Designing a minibinder against an Acidithiobacillus glutaredoxin domain

A phenylalanine sits in a loop on the surface of our target, with a glycine on one side of it and an arginine on the other. The target is a glutaredoxin domain-containing protein from Acidithiobacillus, and the sequence we use may be just one domain of it.

Here is the target: MLTVPETDITIYTTPCCTDCEAIKRYLQELGFQYIEQDASLPGVAEALEKHYGFRSVPLTVIGESFFCGTFAEQKPRIDEALSRREL

And here is our starting binder, 88 residues long: SLASERRARRLLEEIVREVRRLRDPELRRNIERLRRNVERAIRKGNARRAEEFAREYLRAIRRAIRDGDLRLVRRLFRNAIEDIRVLA

Structure prediction before any mutation:
């Protein structure tokens, strides 16, 4: 029970997405809760594009920041965002 | 590849052109950060990924401009700078 309730993390995913699974497991290992949105569902892809300008997954949203790309590309940005919250 | 390097630079300049047309001081102040990050990513051997990011961001920025959503344009441009920085 180490997660901070006010941490606002959302990840947009599709089925069979290796990088999506890597990000979810990373957040789980760190003890952070997140909301998952399945971008293959009707309306979710459209909302993703409307709010962020992208249809690409994975897309990770932490607070006001959003990150796209592979897990390796996102990890340093995720770490930076989560680090700030621990202080 | 050399083709990816040329395409990445071309896409960068298209983004810059779109941003300059808006005459927004915040966007204008940050153009050189994007340029530096693209060139550094290319030098590090990440031209293909830099091209892919630049292509995605150009499409998203053009759409946001068509929609009149300057706030989203600013978010996208700042995010492009940071995503490409990771490649550099």
């Amino acid at each position: 029970m180490l997660t901070v309730p006010e941490t606002d993390i959302t990840i947009y995913t599709t089925p069979c997405c290796t990088d999506c699974e890597a990000i979810k497991r990373y957040l789980q290992e760190l003890g952070f809760q997140y909301i998952e949105q399945d971008a293959s569902l009707p309306g979710v892809a459209e909302a993703l594009e409307k709010h962020y300008g992208f249809r690409s997954v994975p897309l990770t949203v932490i607070g006001e920041s959003f990150f796209c790309g592979t897990f390796a590309e996102q990890k340093p940005r995720i770490d930076e965002a989560l680090s700030r919250r621990e202080l | 590849s050399l083709a990816s390097e040329r395409r990445a630079r071309r896409l960068l300049e298209e983004i810059v052109r779109e941003v300059r047309r808006l005459r927004d001081p915040e966007l204008r102040r940050n153009i050189e950060r994007l340029r530096r990050n693209v060139e550094r990513a290319i030098r590090k051997g990440n031209a293909r990924r830099a091209e892919e990011f630049a292509r995605e961001y150009l499409r998203a920025i053009r759409r946001a401009i068509r929609d009149g959503d300057l706030r989203l344009v600013r978010r996208l441009f700042r995010n492009a700078i940071e995503d490409i920085r990771v490649l550099a």

That phenylalanine is the target's F54. Nearby are the target's Y52, at the end of a helix, F66 on a strand, and a loop containing C68 and G69, which leads into a helix bearing E73 and R77. The binder addresses this surface with its third and fourth helices. Nothing here is measured: the structures are computed, and we judge each effect by comparing predicted interfaces. Every mutation is in the binder, and every mutant is made from, and compared with, the best design so far.

1. E82F is predicted to leave binding about where it is. The binder's E82, on helix 4, rests against the target's R77, and the phenylalanine does the same. An aromatic ring can be a good partner for arginine, but here it finds no new contact, and we keep the starting design.

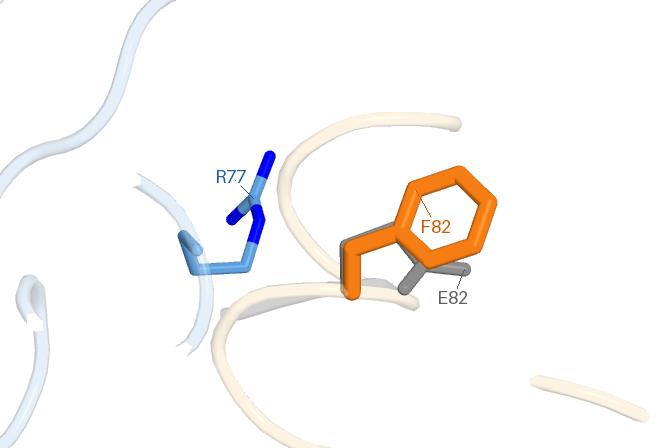
E82F beside the target's R77, with the old side chain in gray, the new one in orange and target residues in blue, as in all the close-ups. Throughout, dashed lines are the polar contacts of just the one model drawn; only those that persist from model to model count as bonds in the text.

2. L72G+V86R is predicted to weaken binding. Both positions are on helix 4, where L72 leans on the target's Y52 and V86 lies against its E73, P76 and R77. The mutant cannot be placed on the target with confidence, so we have no new contacts to read. Glycine removes a side chain and tends to loosen a helix, while arginine brings a long, positive group next to the target's R77. Either could be responsible, and we keep neither.

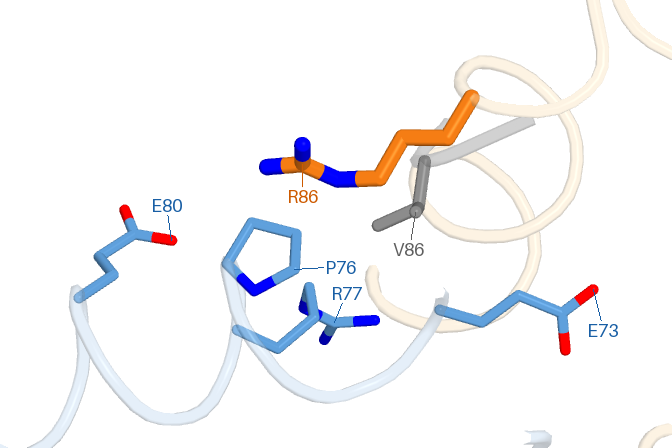
V86R with the target's E73, P76, R77 and E80.

3. With Y57E, the prediction is weaker binding. The binder's Y57, on helix 3, sets its ring against the target's F54, and with glutamate there the position of the binder becomes uncertain. Presumably a carboxylate makes a poor cover for a nonpolar ring. Tyrosine stays.

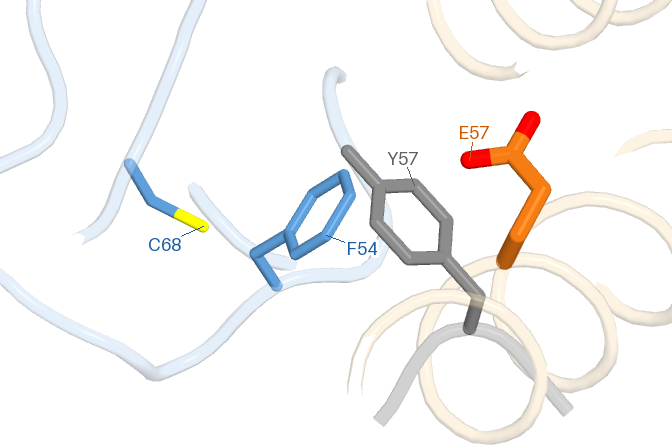
Y57E with the target's F54 and C68.

4. L76M is also predicted to weaken binding. L76 reaches the same target residue, F54, from helix 4, and the methionine mutant has no reliable placement. Both side chains are hydrophobic, so the contacts give no clear explanation. Perhaps leucine's branched shape fits better than a flexible, unbranched chain. We keep the leucine.

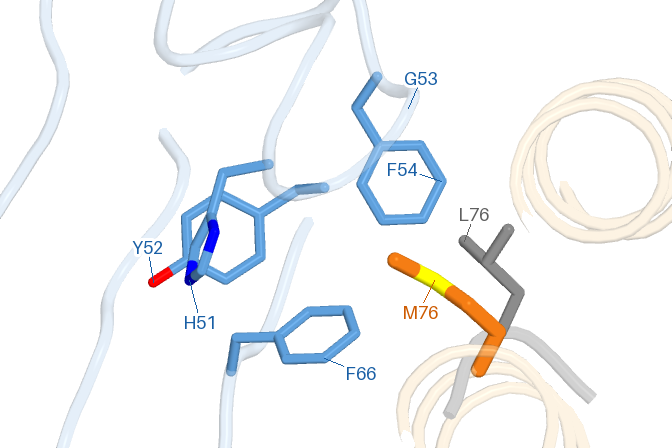
L76M among the target's H51, Y52, G53, F54 and F66.

5. For L72D, we again expect binding to weaken. The binder gives up the leucine that touches the target's Y52, and no trustworthy complex emerges. Aspartate is short, charged and poorly suited to a helix. Like the earlier glycine, it lacks leucine's nonpolar bulk, which suggests that this bulk is what Y52 needs. L72 remains.

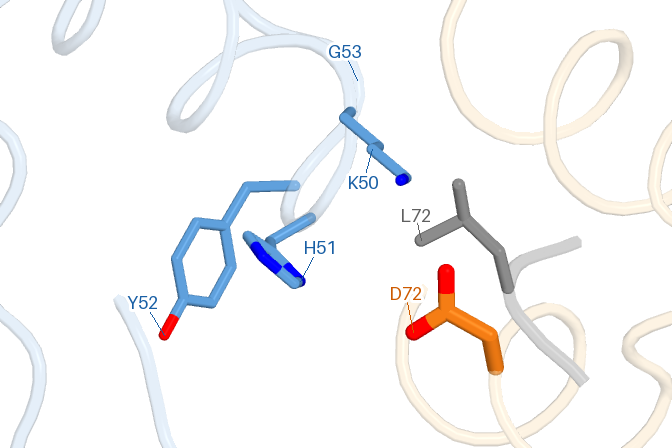
L72D alongside the target's K50, H51, Y52 and G53.

6. R63K+N79W lowers the predicted strength of binding. On helix 3, R63 lies against the target's E49 and forms a salt bridge with it. On helix 4, N79 touches the target's F66 and hydrogen bonds to its backbone and to R77. The way this mutant docks is left unresolved. Lysine keeps the charge but has less reach, and tryptophan replaces a small amide with a bulky ring system. We cannot divide the blame, and both mutations are dropped.

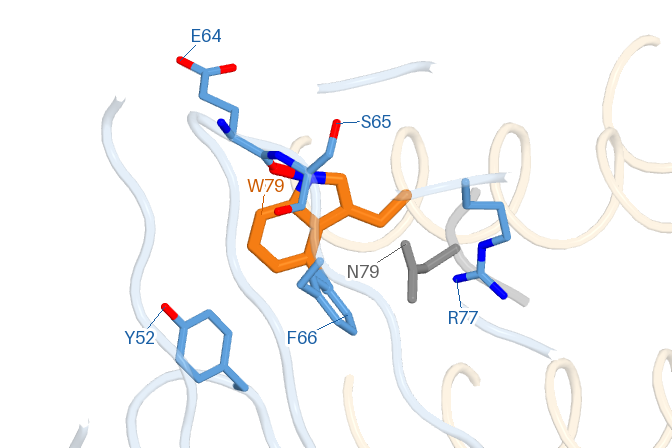
N79W with the target's Y52, E64, S65, F66 and R77.

7. R75K+R85N is predicted to strengthen binding. Both mutations are on helix 4. R75 touches the target's Y52 and F66 and hydrogen bonds to the backbone of E64, whereas K75 retains only the contact with F66. R85 has a salt bridge to the target's E80, whereas N85 has no lasting partner. Contacts are lost, so they do not explain the gain, and we cannot say which mutation supplies it. This mutant becomes the best design so far.

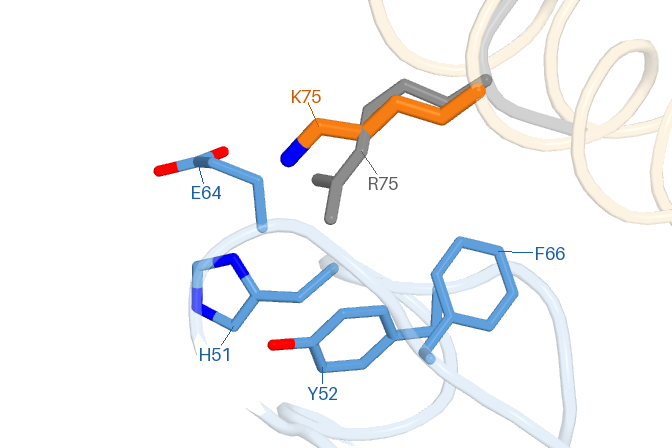
R75K with the target's H51, Y52, E64 and F66.

8. E56L+D83T strengthens predicted binding as well. The binder's E56, on helix 3, touches the target's F54 and hydrogen bonds to the target's S56. Leucine gives up that bond and keeps the contact with the ring. On helix 4, D83 forms a salt bridge with the target's R77, and threonine makes a hydrogen bond instead. The binder's R49 also settles against the target's E73. A nonpolar neighbor plausibly suits F54 better than a charged one, though neither mutation is tested alone. We carry both forward.

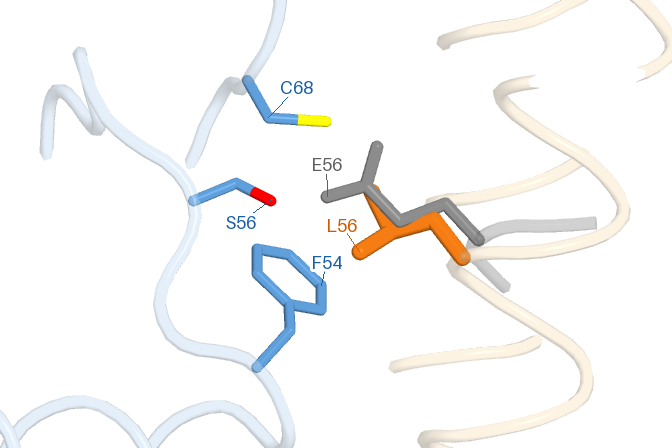
E56L with the target's F54, S56 and C68.

9. A60K is predicted to weaken binding greatly. The binder's A60, on helix 3, sits against the target's G53, and the lysine mutant finds no convincing position on the target. Glycine has no side chain, so the helix can come close to the target's backbone here, and there may be too little room for a long, charged residue. We leave the lysine behind.

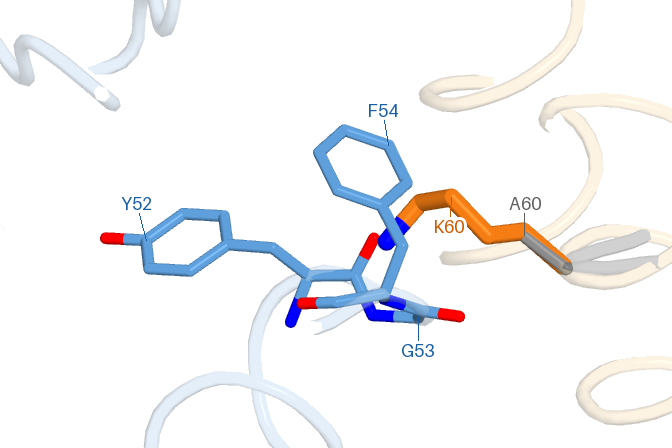
A60K laid onto the earlier design's pose, with the target's Y52, G53 and F54.

10. R63L brings a large drop in predicted binding. In the best design so far, R63 touches the target's E49 and G53, forms a salt bridge with E49 and hydrogen bonds to the E49 backbone. Leucine can make neither polar interaction, and the modelled complex becomes unreliable. The arginine's charged tip probably helps anchor this end of helix 3, and it stays.

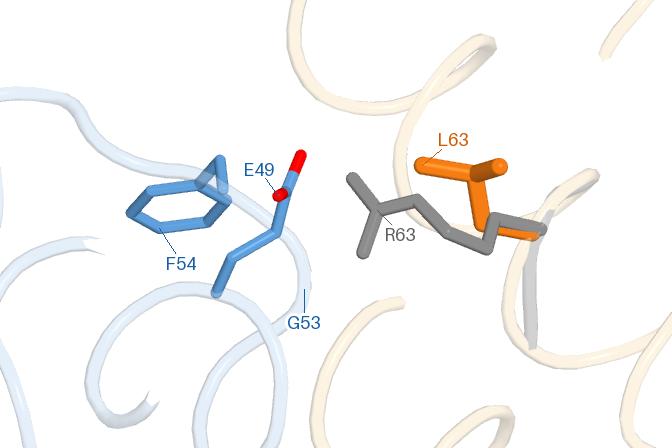
R63L overlaid on the earlier design's pose, with the target's E49, G53 and F54.

11. With V86K, binding is predicted to be much weaker. The binder's V86 nestles against the target's E73 and R77, and with lysine we get no dependable arrangement of the two proteins. You might imagine lysine pairing with E73, but R77 is there to repel it. As with the earlier arginine, a long, positive side chain seems a poor substitute for compact valine, which we retain.

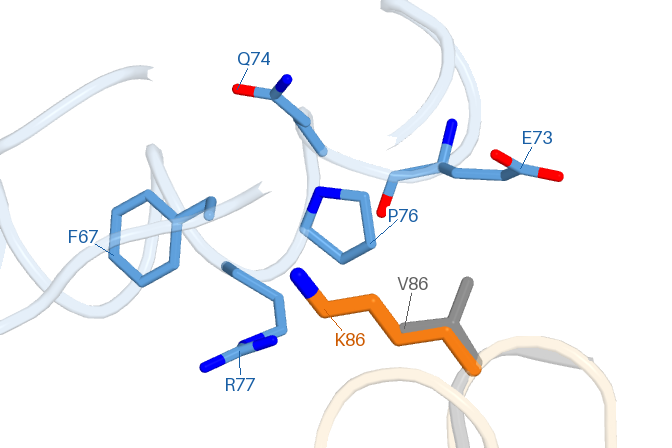
V86K placed on the earlier design's pose, with the target's F67, E73, Q74, P76 and R77.

12. F53Y is predicted to strengthen binding greatly. The binder's F53, on helix 3, lies across the target's C68, G69 and E73. Tyrosine preserves all of that and adds a hydrogen bond to E73, although the binder's Y57 loses touch with the target's C68. The likely benefit is that the ring still covers the loop while the added hydroxyl finds a carboxylate. This is now the best design so far.

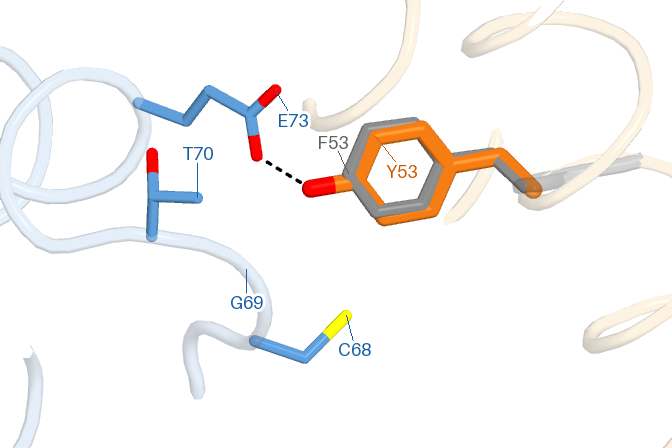
F53Y with the target's C68, G69, T70 and E73.

13. V86A is expected to weaken binding. Where valine meets the target's E73 and R77, alanine only grazes E73. The binder's neighboring L87 picks up a contact with E73, apparently without making up the difference. Taken with the lysine result, this suggests that position 86 needs enough nonpolar bulk to fill the space, without extra length or charge. Valine stays.

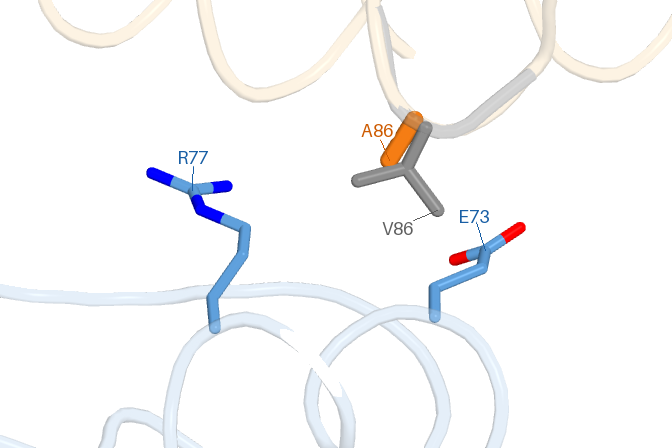
V86A with the target's E73 and R77.

14. Y53H is predicted to weaken binding by a wide margin. Histidine keeps the hydrogen bond to the target's E73 and still touches C68 and E73, but it no longer reaches G69. Elsewhere, the binder's Y57 gains contacts with the target's F54 and C68, and A60 with F54. So the hydrogen bond alone is not enough. We can infer that the larger, less polar ring shared by phenylalanine and tyrosine matters too, and we hold on to Y53.

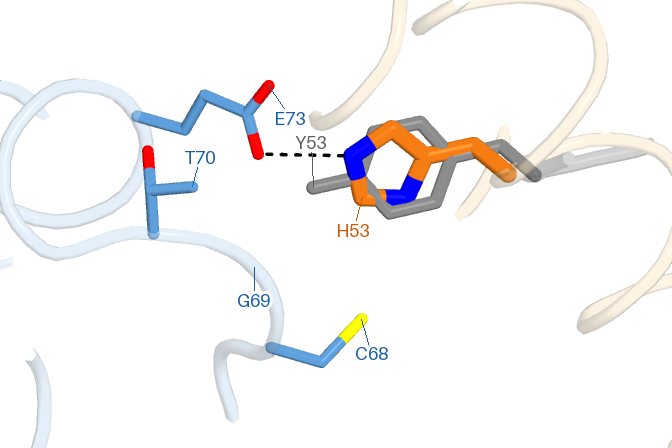
Y53H with the target's C68, G69, T70 and E73.

15. For A60N, the prediction is stronger binding. Asparagine keeps alanine's contact with the target's G53 and adds a hydrogen bond to its backbone. The binder's Y57 now meets the target's F54 and C68, while R63 stops resting on E49 and comes close to the like-charged R55. A short amide appears well matched to an accessible stretch of backbone, and this mutant takes over as the best design so far.

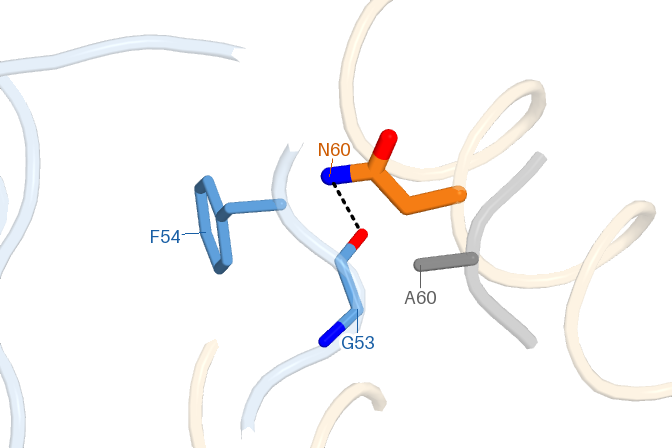
A60N with the target's G53 and F54.

16. R49L sharply weakens predicted binding. The binder's R49, on helix 3, lies along the target's E73 and forms a salt bridge with it. With leucine, we can no longer say where the binder sits. Leucine offers nonpolar surface but no partner for the carboxylate, so the lost charge pairing is the likely cause. We keep the arginine.

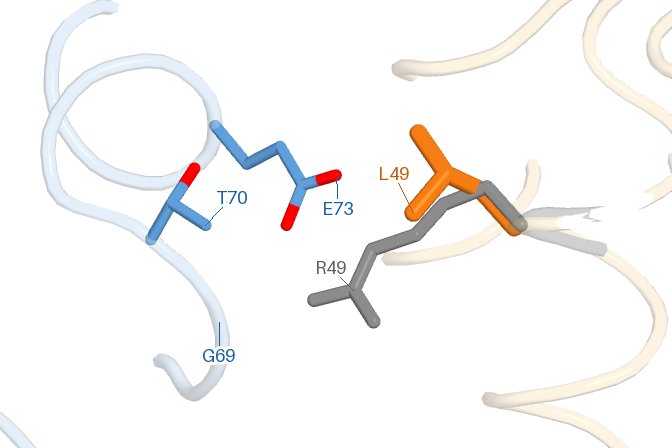
R49L superimposed on the earlier design's pose, with the target's G69, T70 and E73.

17. N60Q is predicted to make binding far weaker. Glutamine still touches the target's G53 and hydrogen bonds to its backbone, and it even reaches F54. But the binder's R49 no longer lies along E73, Y57 loses C68, and R63 loses its hydrogen bond to the G53 backbone. All three belong to helix 3, so one extra methylene may be enough to nudge that helix out of place. That would fit the lysine result too, and N60 stays.

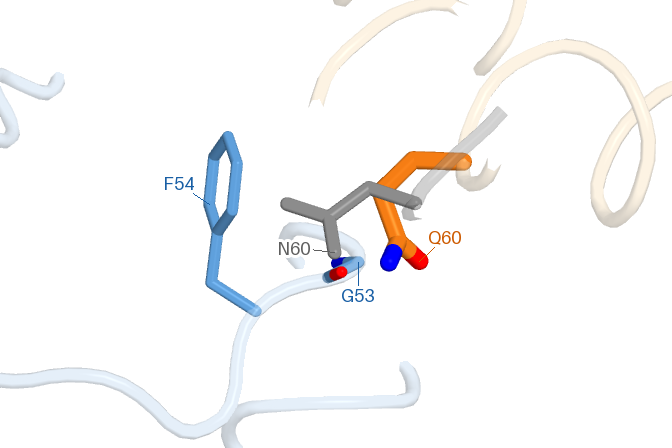
N60Q with the target's G53 and F54.

The best design overall is therefore mutant 15, which carries F53Y+E56L+A60N+R75K+D83T+R85N. It is predicted to bind far more strongly than the starting design, and its interface is modelled with confidence.

Here is its sequence: SLASERRARRLLEEIVREVRRLRDPELRRNIERLRRNVERAIRKGNARRAEEYARLYLRNIRRAIRDGDLRLVRKLFRNAIETINVLA

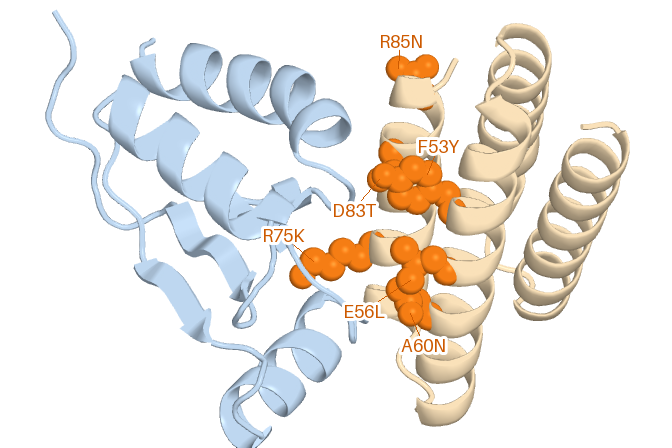
The final complex, with the target in pale blue, the binder in pale orange and the side chains that differ from the start as orange spheres.

So what does this target want from a binder? Around its F54, the predictions favor nonpolar and aromatic cover, supplied by the binder's L56, Y57 and L76, with L72 against the target's Y52 and G53. At the G53 backbone they favor a short hydrogen-bonding side chain, the binder's N60. Over the target's C68 and G69 they favor Y53, a full-sized ring whose hydroxyl reaches E73. The target's E73 and E49 are best met by the binder's R49 and R63, respectively, and the space beside E73 and R77 by compact V86. The binder's K75 and N79 lie against the target's F66, though neither is tested alone, and position 82 accepts glutamate or phenylalanine about equally.

The same predictions argue against an acid at binder position 57 or 72, methionine at 76, histidine at 53, a long side chain at 60, leucine in place of either anchoring arginine, and lysine or alanine at 86. Above all, they favor a hydrogen bond that is added while the surrounding fit is preserved.